How do you grip a surface that offers small, nonpolar side chains next to long, charged ones? That is the problem at this site on a putative DNA-binding response regulator from Burkholderia, where alanines, leucines and a phenylalanine lie among glutamates and arginine. Covering nonpolar surface is generally favorable, but stripping water from a charge is costly unless that charge finds a partner.

The target sequence is: MDAREPTPPLRVFLVDHAAPVRDRLTSLLETIVGVAVVGEAEDVPAALAGILETGADVAVIELRLTGGSGLELISALTRAAPRVVKIVLTNLSGAAFRAACSEAGADFFFDKTADVDAACRTVRTLASAHRPSAAE

The starting design, an 82-residue minibinder, is: DDDAPLNLRYNPEAGAYILRVEGPDGGRLPLIIAPEDTAEDLRGLIREAWRFLRANFEAEEAEILGRFLASKMTEAWERLQA

Backbone model:
């Protein structure tokens, strides 16, 4: 049986211009064992600074932001913090946006209207992998 | 992926970057960014990309994609100048 030691949670940062969306995502994500929402931002400069300052492991990113776009943030994170997992969760889910996000370095892409459960499952999987396993 | 509806790739045979964008209704943009392009030439290519995006995407979508493409095209051109 896995011997559960207290381990630091997977740290998730939320980037979305809409407070009700951030509140809902926080509620959903904090039901996942081993996940903590460590910060949030509405624009690219605040998101980049916050992700770096909090040491976030995962960023959940909307493309439509106040004063910039999530594509700009993804590009900046790929350069400045390549180990941060970049999960796109967006209403702008057309094929060109999926391709642009991949080009920018996104790790996962989800349609906000259809795929929130899939996004949450991805975070759960990352949280499970985040806890070091005991040597077998 | 070379067939993705938005990609920017260096082509070694051409010695240039090739930008391809496909709109939701199948309209296509091909552009070439070459080492002999001046900064003014690059600005013209970026304007052409913006025109395509505004003609083929909703206004907000075109803005988001256009800012992204302008940045990537500039980076590609700068690599060719190095």
């Amino acid at each position: 049986m896995d011997a559960r030691e207290p381990t630091p949670p997977l740290r998730v940062f939320l980037v979305d211009h809409a407070a009700p969306v951030r509140d809902r995502l926080t509620s959903l994500l904090e039901t996942i064992v081993g996940v903590a929402v460590v910060g949030e931002a509405e624009d690219v400069p605040a998101a980049l600074a916050g992700i770096l300052e909090t040491g976030a492991d995962v960023a959940v990113i909307e493309l439509r932001l106040t004063g910039g776009s999530g594509l700009e943030l993804i590009s900046a994170l790929t350069r400045a913090a390549p180990r941060v997992v970049k999960i796109v969760l967006t209403n702008l889910s057309g094929a060109a946006f999926r391709a642009a996000c991949s080009e920018a370095g996104a790790d996962f892409f989800f349609d906000k209207t259809a795929d929130v459960d899939a996004a949450c499952r991805t975070v759960r999987t990352l949280a499970s992998a985040h806890r070091p396993s005991a040597a077998e | 992926d070379d067939d993705a509806p938005l990609n920017l790739r260096y082509n070694p045979e051409a010695g240039a970057y090739i930008l391809r964008v496909e709109g939701p209704d199948g309209g296509r943009l091909p552009l070439i960014i070459a080492p002999e392009d001046t900064a003014e030439d690059l600005r013209g290519l970026i304007r052409e990309a913006w025109r395509f995006l505004r003609a083929n995407f909703e206004a907000e979508e075109a803005e988001i994609l256009g800012r992204f493409l302008a940045s990537k095209m500039t980076e590609a051109w700068e690599r060719l100048q190095a």

All structures and outcomes here are computed predictions, and none has been checked by experiment. Each trial edits the best design so far, which we call the baseline.

The binder's Glu61, in helix 2, rests against target Phe97. Would E61W tighten or loosen the grip? Loosen it greatly, by prediction, and the variant has no reliable docked position. A bulky indole may not fit where the flexible glutamate does.

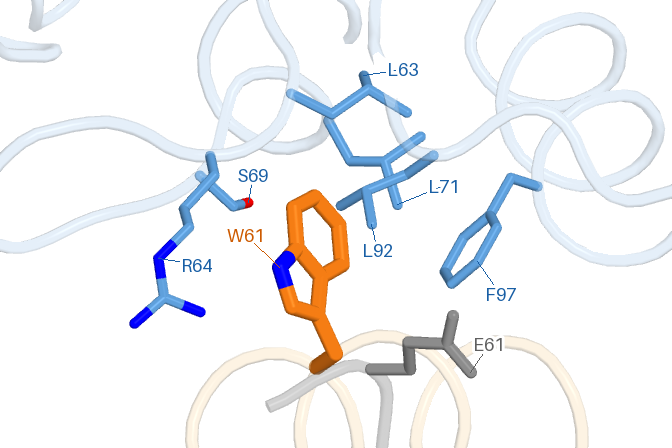
E61W is shown with the old side chain in gray, the new one in orange and target residues, including Arg64, Leu92 and Phe97, in blue. The close-ups each come from a single predicted structure, whose polar contacts are dashed; the discussion ignores those that don't recur across predictions.

In the binder's first strand, Leu6 lies against target Ala100, while Leu8 only grazes target Glu103. What would you expect from L6V/L8S? Expect much weaker binding. No convincing complex emerges, perhaps because valine reaches less far or because serine undermines the binder's own packing.

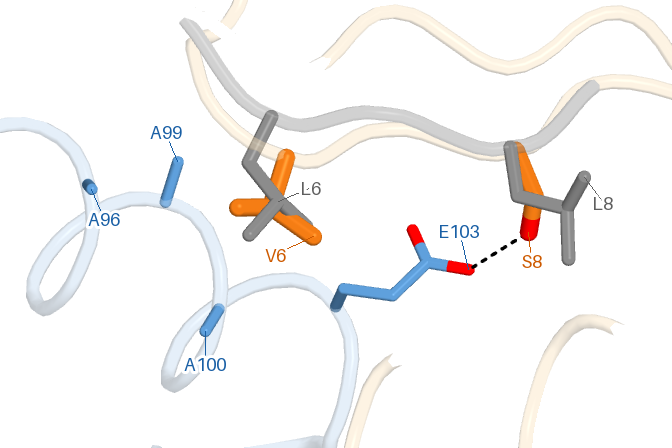
L6V/L8S appears beside target Ala96, Ala99, Ala100 and Glu103.

On binder helix 2, Glu60 forms a salt bridge with target Arg64, and Ile64 touches target Ser69 and Phe97. How does E60D/I64V affect the favorability of binding? It goes down in the model. Asp60 keeps the bridge, while Val64 meets target Leu63, Arg64, Leu71, Leu92 and Phe97 and makes a backbone hydrogen bond to target Ser69. These contacts do not explain the decline.

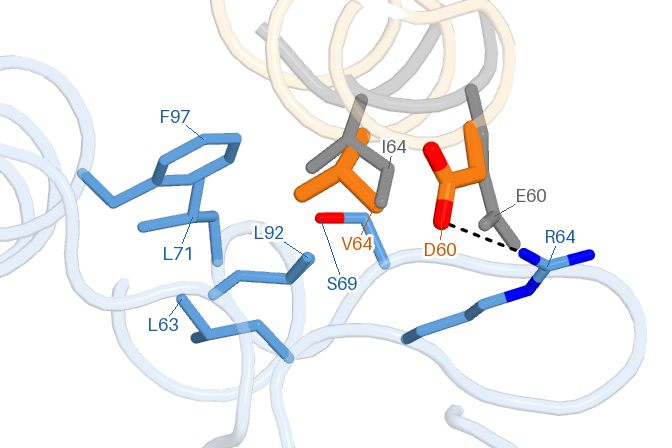
E60D/I64V is drawn among target Leu63, Arg64, Ser69, Leu71, Leu92 and Phe97.

Further along that helix, Leu65 leans on target Phe97 and Arg67 pairs with target Glu72. What consequence does L65N/R67N have? Predicted binding becomes far weaker, and the binder's placement is uncertain. Asparagine supplies neither leucine's greasy surface nor arginine's charge, so either loss could be responsible.

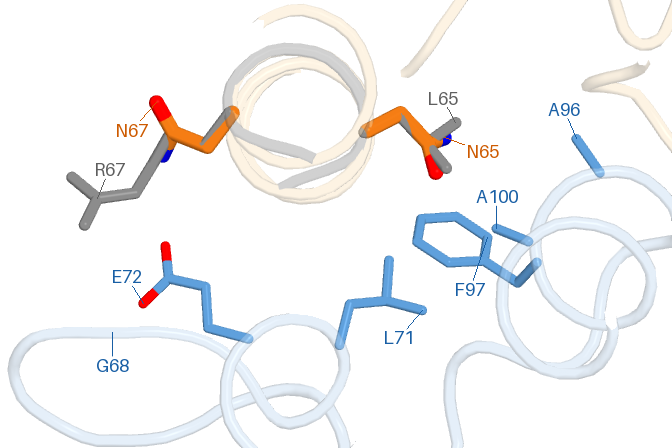
L65N/R67N is laid onto the baseline's pose near target Leu71, Glu72 and Phe97.

The binder's Ala4, in a loop, brushes target Ala99, and its Phe68, in helix 2, nestles among target Leu71, Ala100, Glu103 and Ala104. Briefly, what does A4E/F68Y do to binding? Impairs it, as modelled. Tyr68 hydrogen-bonds to the backbone of target Ala100 and Ala104, but Glu4 brings a negative charge near target Glu103, and binder Glu75 loses its salt bridge to target Arg79. Repulsion, the lost bridge or the cost of burying a hydroxyl may outweigh the new bonds.

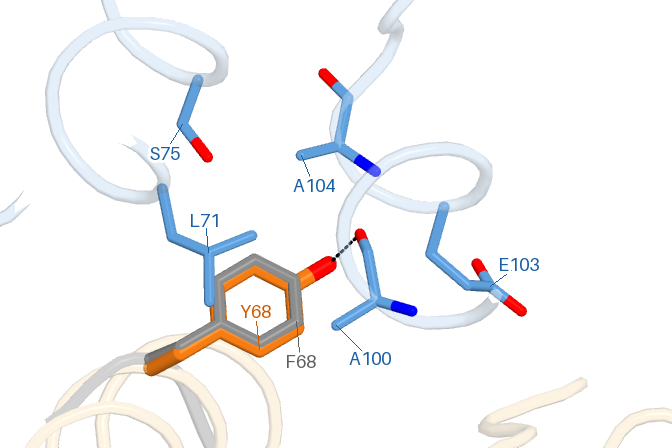
F68Y is shown with target Leu71, Ser75, Ala100, Glu103 and Ala104.

Binder Leu8 skims target Glu103, and binder Glu60 pairs with target Arg64. Does L8A/E60S enhance binding? No, it sharply reduces predicted binding, leaving no dependable bound structure. Serine cannot form the salt bridge, and alanine may leave the strand poorly supported, though the two effects cannot be separated.

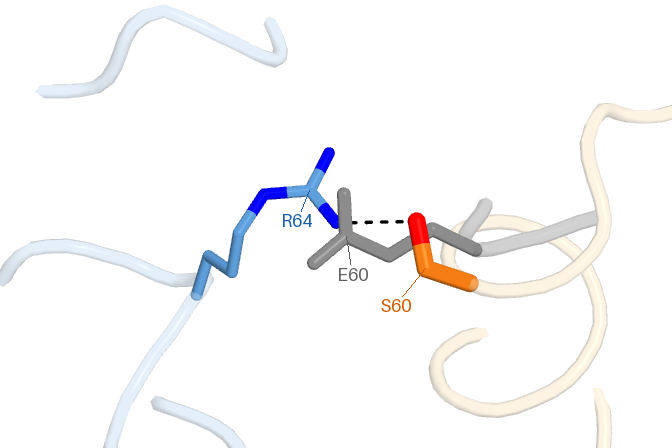
E60S is shown next to target Arg64.

Binder Glu61 contacts target Phe97, while binder Arg67 bridges to target Glu72. Would E61I/R67H tighten or loosen the hold? The model has it loosening a great deal, with no trustworthy docking. Histidine is shorter than arginine and mostly neutral, so it probably gives up the bridge, and branched isoleucine may sit awkwardly at position 61.

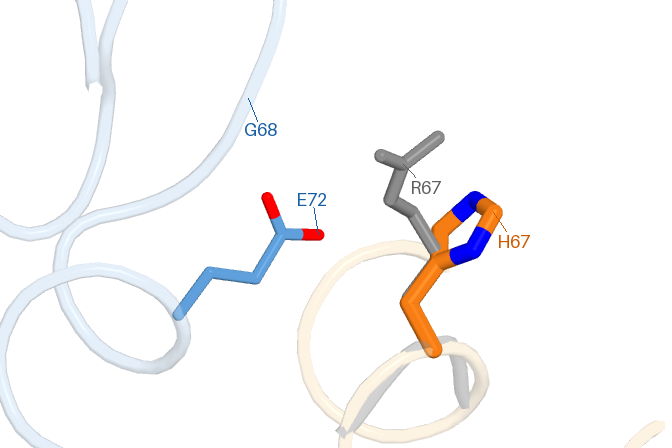
R67H is superimposed on the baseline's pose beside target Gly68 and Glu72.

Pro5, in the binder's opening loop, touches target Ala95 and Ala99, and binder Glu61 still meets target Phe97. What would you expect from P5A/E61D? Expect stronger binding, probably, and both edits enter the baseline. Ala5 keeps the contact with target Ala95, while Asp61 stays on target Phe97 and adds a salt bridge to target Arg64. The gain could come from that charge pair, from a loop freed of proline's constraint, or from both.

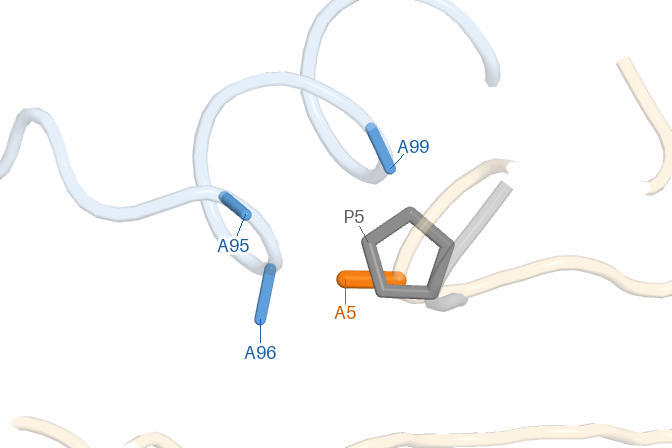
P5A is drawn with target Ala95, Ala96 and Ala99.

Ala14 sits in a binder loop without any lasting contact with the target. How does A14E affect the favorability of binding? It goes up, by prediction, and the edit is carried forward. Glu14 makes no steady contact either, so the interface offers no direct explanation.

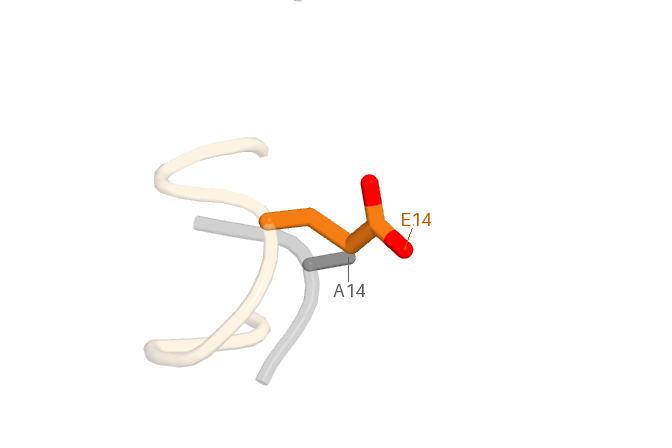
A14E is shown with no target residue close enough to draw.

Asn7, on binder strand 1, lightly touches target Glu103, and binder Leu65 presses on target Phe97. What follows from N7G/L65I? Computed binding becomes weaker. Gly7 has no persistent partner on the target, while Ile65 still reaches target Phe97. Glycine may loosen the strand, or isoleucine may suit the helix less well than leucine.

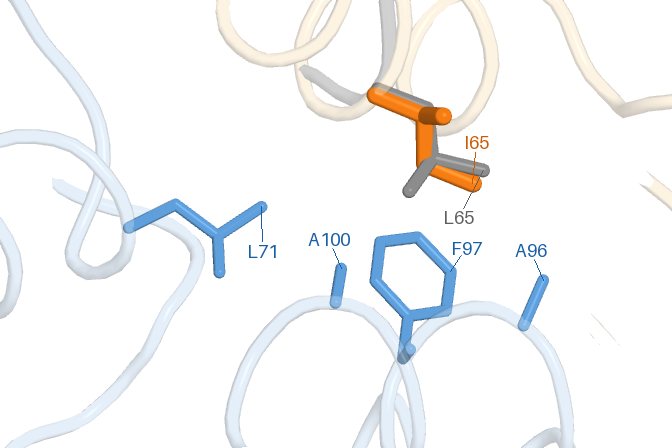
L65I appears with target Leu71, Ala96, Phe97 and Ala100.

In the binder's opening loop, Ala4 just reaches target Ala99 and Ala5 sits against target Ala95. In short, what does A4S/A5R do to binding? Impairs it badly, in the model. Ser4 has no stable target contact, although Arg5 still touches target Ala95. A long, charged side chain is plausibly a poor match for this alanine patch, but the serine may share the blame.

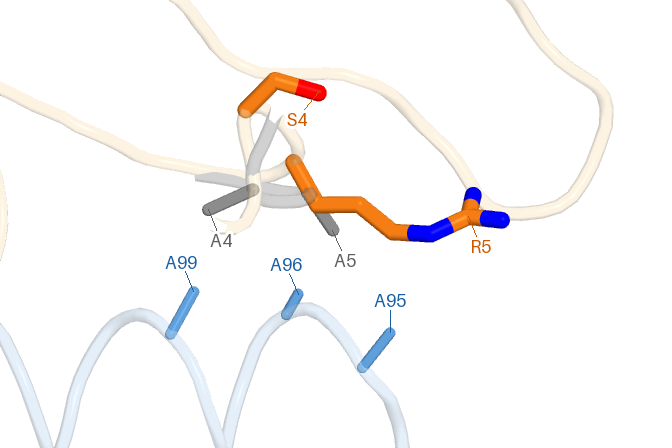
A4S/A5R is shown near target Ala95, Ala96 and Ala99.

Binder Glu60 holds target Arg64, and binder Phe68 covers target Leu71, Ala100, Glu103 and Ala104. Does E60V/F68E enhance binding? No, predicted binding falls steeply, and no credible arrangement of the pair remains. The likely trouble is that valine forfeits a salt bridge while glutamate brings a charge to a largely nonpolar spot beside target Glu103.

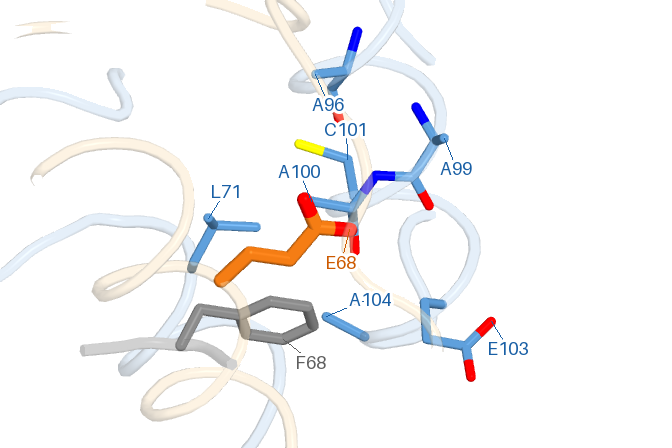
F68E is overlaid on the baseline's pose among target residues including Leu71, Ala100, Glu103 and Ala104.

Take the same binder residues, Glu60 with its salt bridge and Phe68 with its nonpolar seat. Would E60D/F68W tighten or loosen the grip? Loosen it, the prediction says. Asp60 keeps its bridge to target Arg64 but no longer packs against it. Trp68 retains phenylalanine's neighbors and adds a hydrogen bond to target Ser75. The shorter acid or the larger ring may cost more than that bond repays.

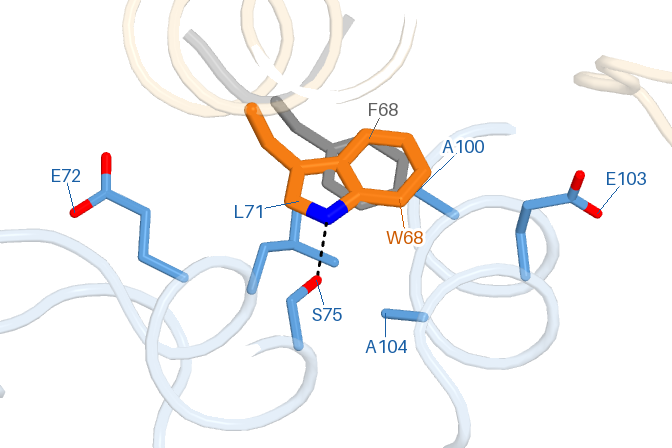
F68W is drawn with target Leu71, Glu72, Ser75, Ala100, Glu103 and Ala104.

In the current baseline, binder Ile64 lies against target Arg64, Ser69 and Phe97. What would you expect from I64N? Expect far weaker binding, with the model unable to place the binder reliably. Since asparagine is broadly similar in size but polar, this lone edit suggests that the position needs a hydrophobic side chain.

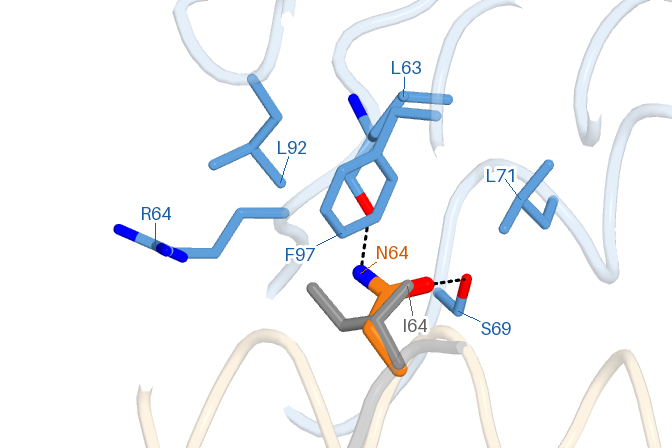
I64N is shown amid target Leu63, Arg64, Ser69, Leu71, Leu92 and Phe97.

Pro30, on binder strand 3, has no regular contact with the target, while binder Asp61 touches target Phe97 and pairs with target Arg64. How does P30K/D61E affect the favorability of binding? It goes up in the model, and this variant becomes the baseline. The restored Glu61 gives up the bridge and rests on target Leu92 and Phe97, while Lys30 finds no steady partner. Either that packing or an indirect effect of the lysine might help. Opposite swaps at position 61 have both accompanied gains, so neither acid is clearly preferred.

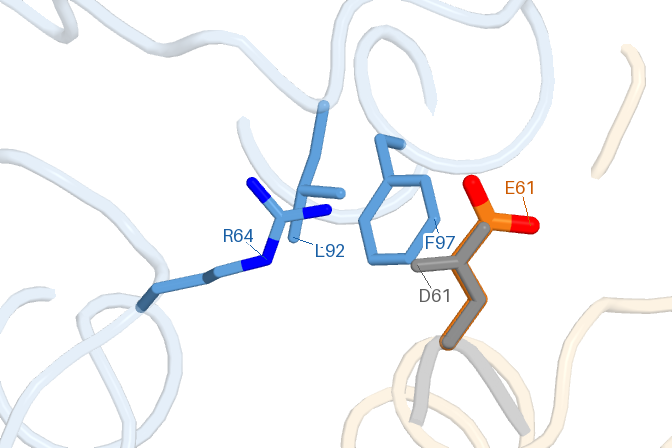
D61E appears with target Arg64, Leu92 and Phe97.

Binder Ala5 and Leu6 rest on target Ala95 and Ala100, respectively. What consequence does A5M/L6K have? Modelled binding becomes much weaker. Met5 moves to target Ser102 and Lys6 to target Glu103. Binder Asn7 now touches target Ala99 and hydrogen-bonds to the backbone of target Ala100, and binder Leu65 gains target Ala96. The longer side chains seem to shift this segment into a less favorable arrangement despite the added contacts.

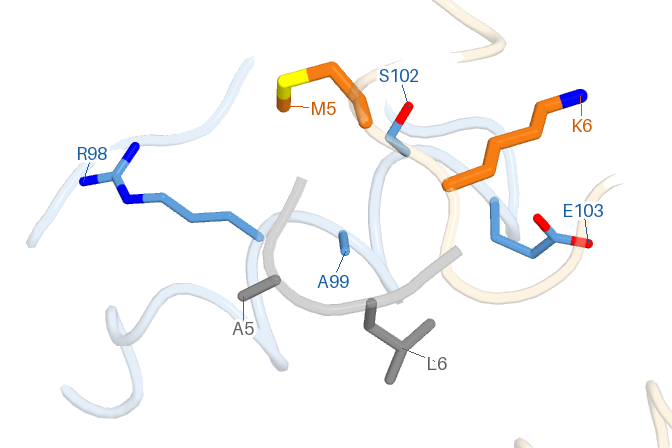
A5M/L6K is shown with the old binder laid onto the new pose, near target Arg98, Ala99, Ser102 and Glu103.

The best design overall carries P5A/A14E/P30K, with position 61 back at glutamate. It is predicted to bind far better than the starting design, through a confidently modelled interface.

Its sequence is: DDDAALNLRYNPEEGAYILRVEGPDGGRLKLIIAPEDTAEDLRGLIREAWRFLRANFEAEEAEILGRFLASKMTEAWERLQA

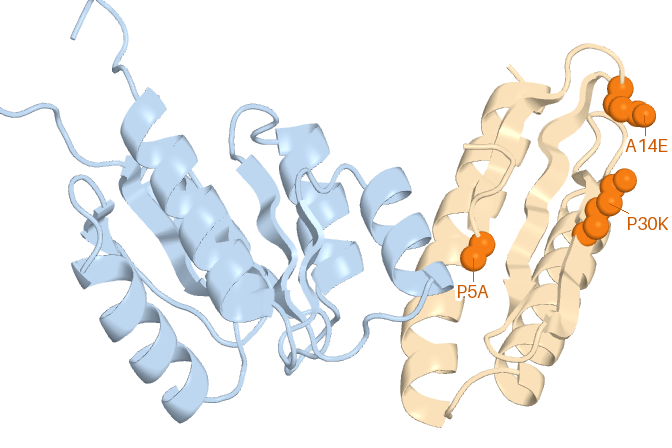
The whole final complex is shown with the target in pale blue, the binder in pale orange and side chains that differ from the start as orange spheres.

So what does this target want? The predictions favor a hydrophobic face on binder helix 2, with Ile64 and Leu65 against target Phe97 and Phe68 over target Leu71, Ala100 and Ala104. The evidence is cleanest for Ile64. At binder position 68, variants with larger aromatics fare worse and the one with an acid far worse, though each carries a second edit. Binder Ala5, Leu6 and the unedited Phe57 extend the cover over target Ala95, Ala100 and Ala96.

Around that patch, the predictions favor complementary charges, with binder Glu60 facing target Arg64 and binder Arg67 facing target Glu72, plus glutamate or aspartate at binder position 61. They argue against tryptophan there, polar replacements on the hydrophobic face, long or charged side chains in the opening loop, and acids near target Glu103. Extra hydrogen bonds do not assure a predicted gain, and positions outside the interface, such as binder Glu14, can still matter.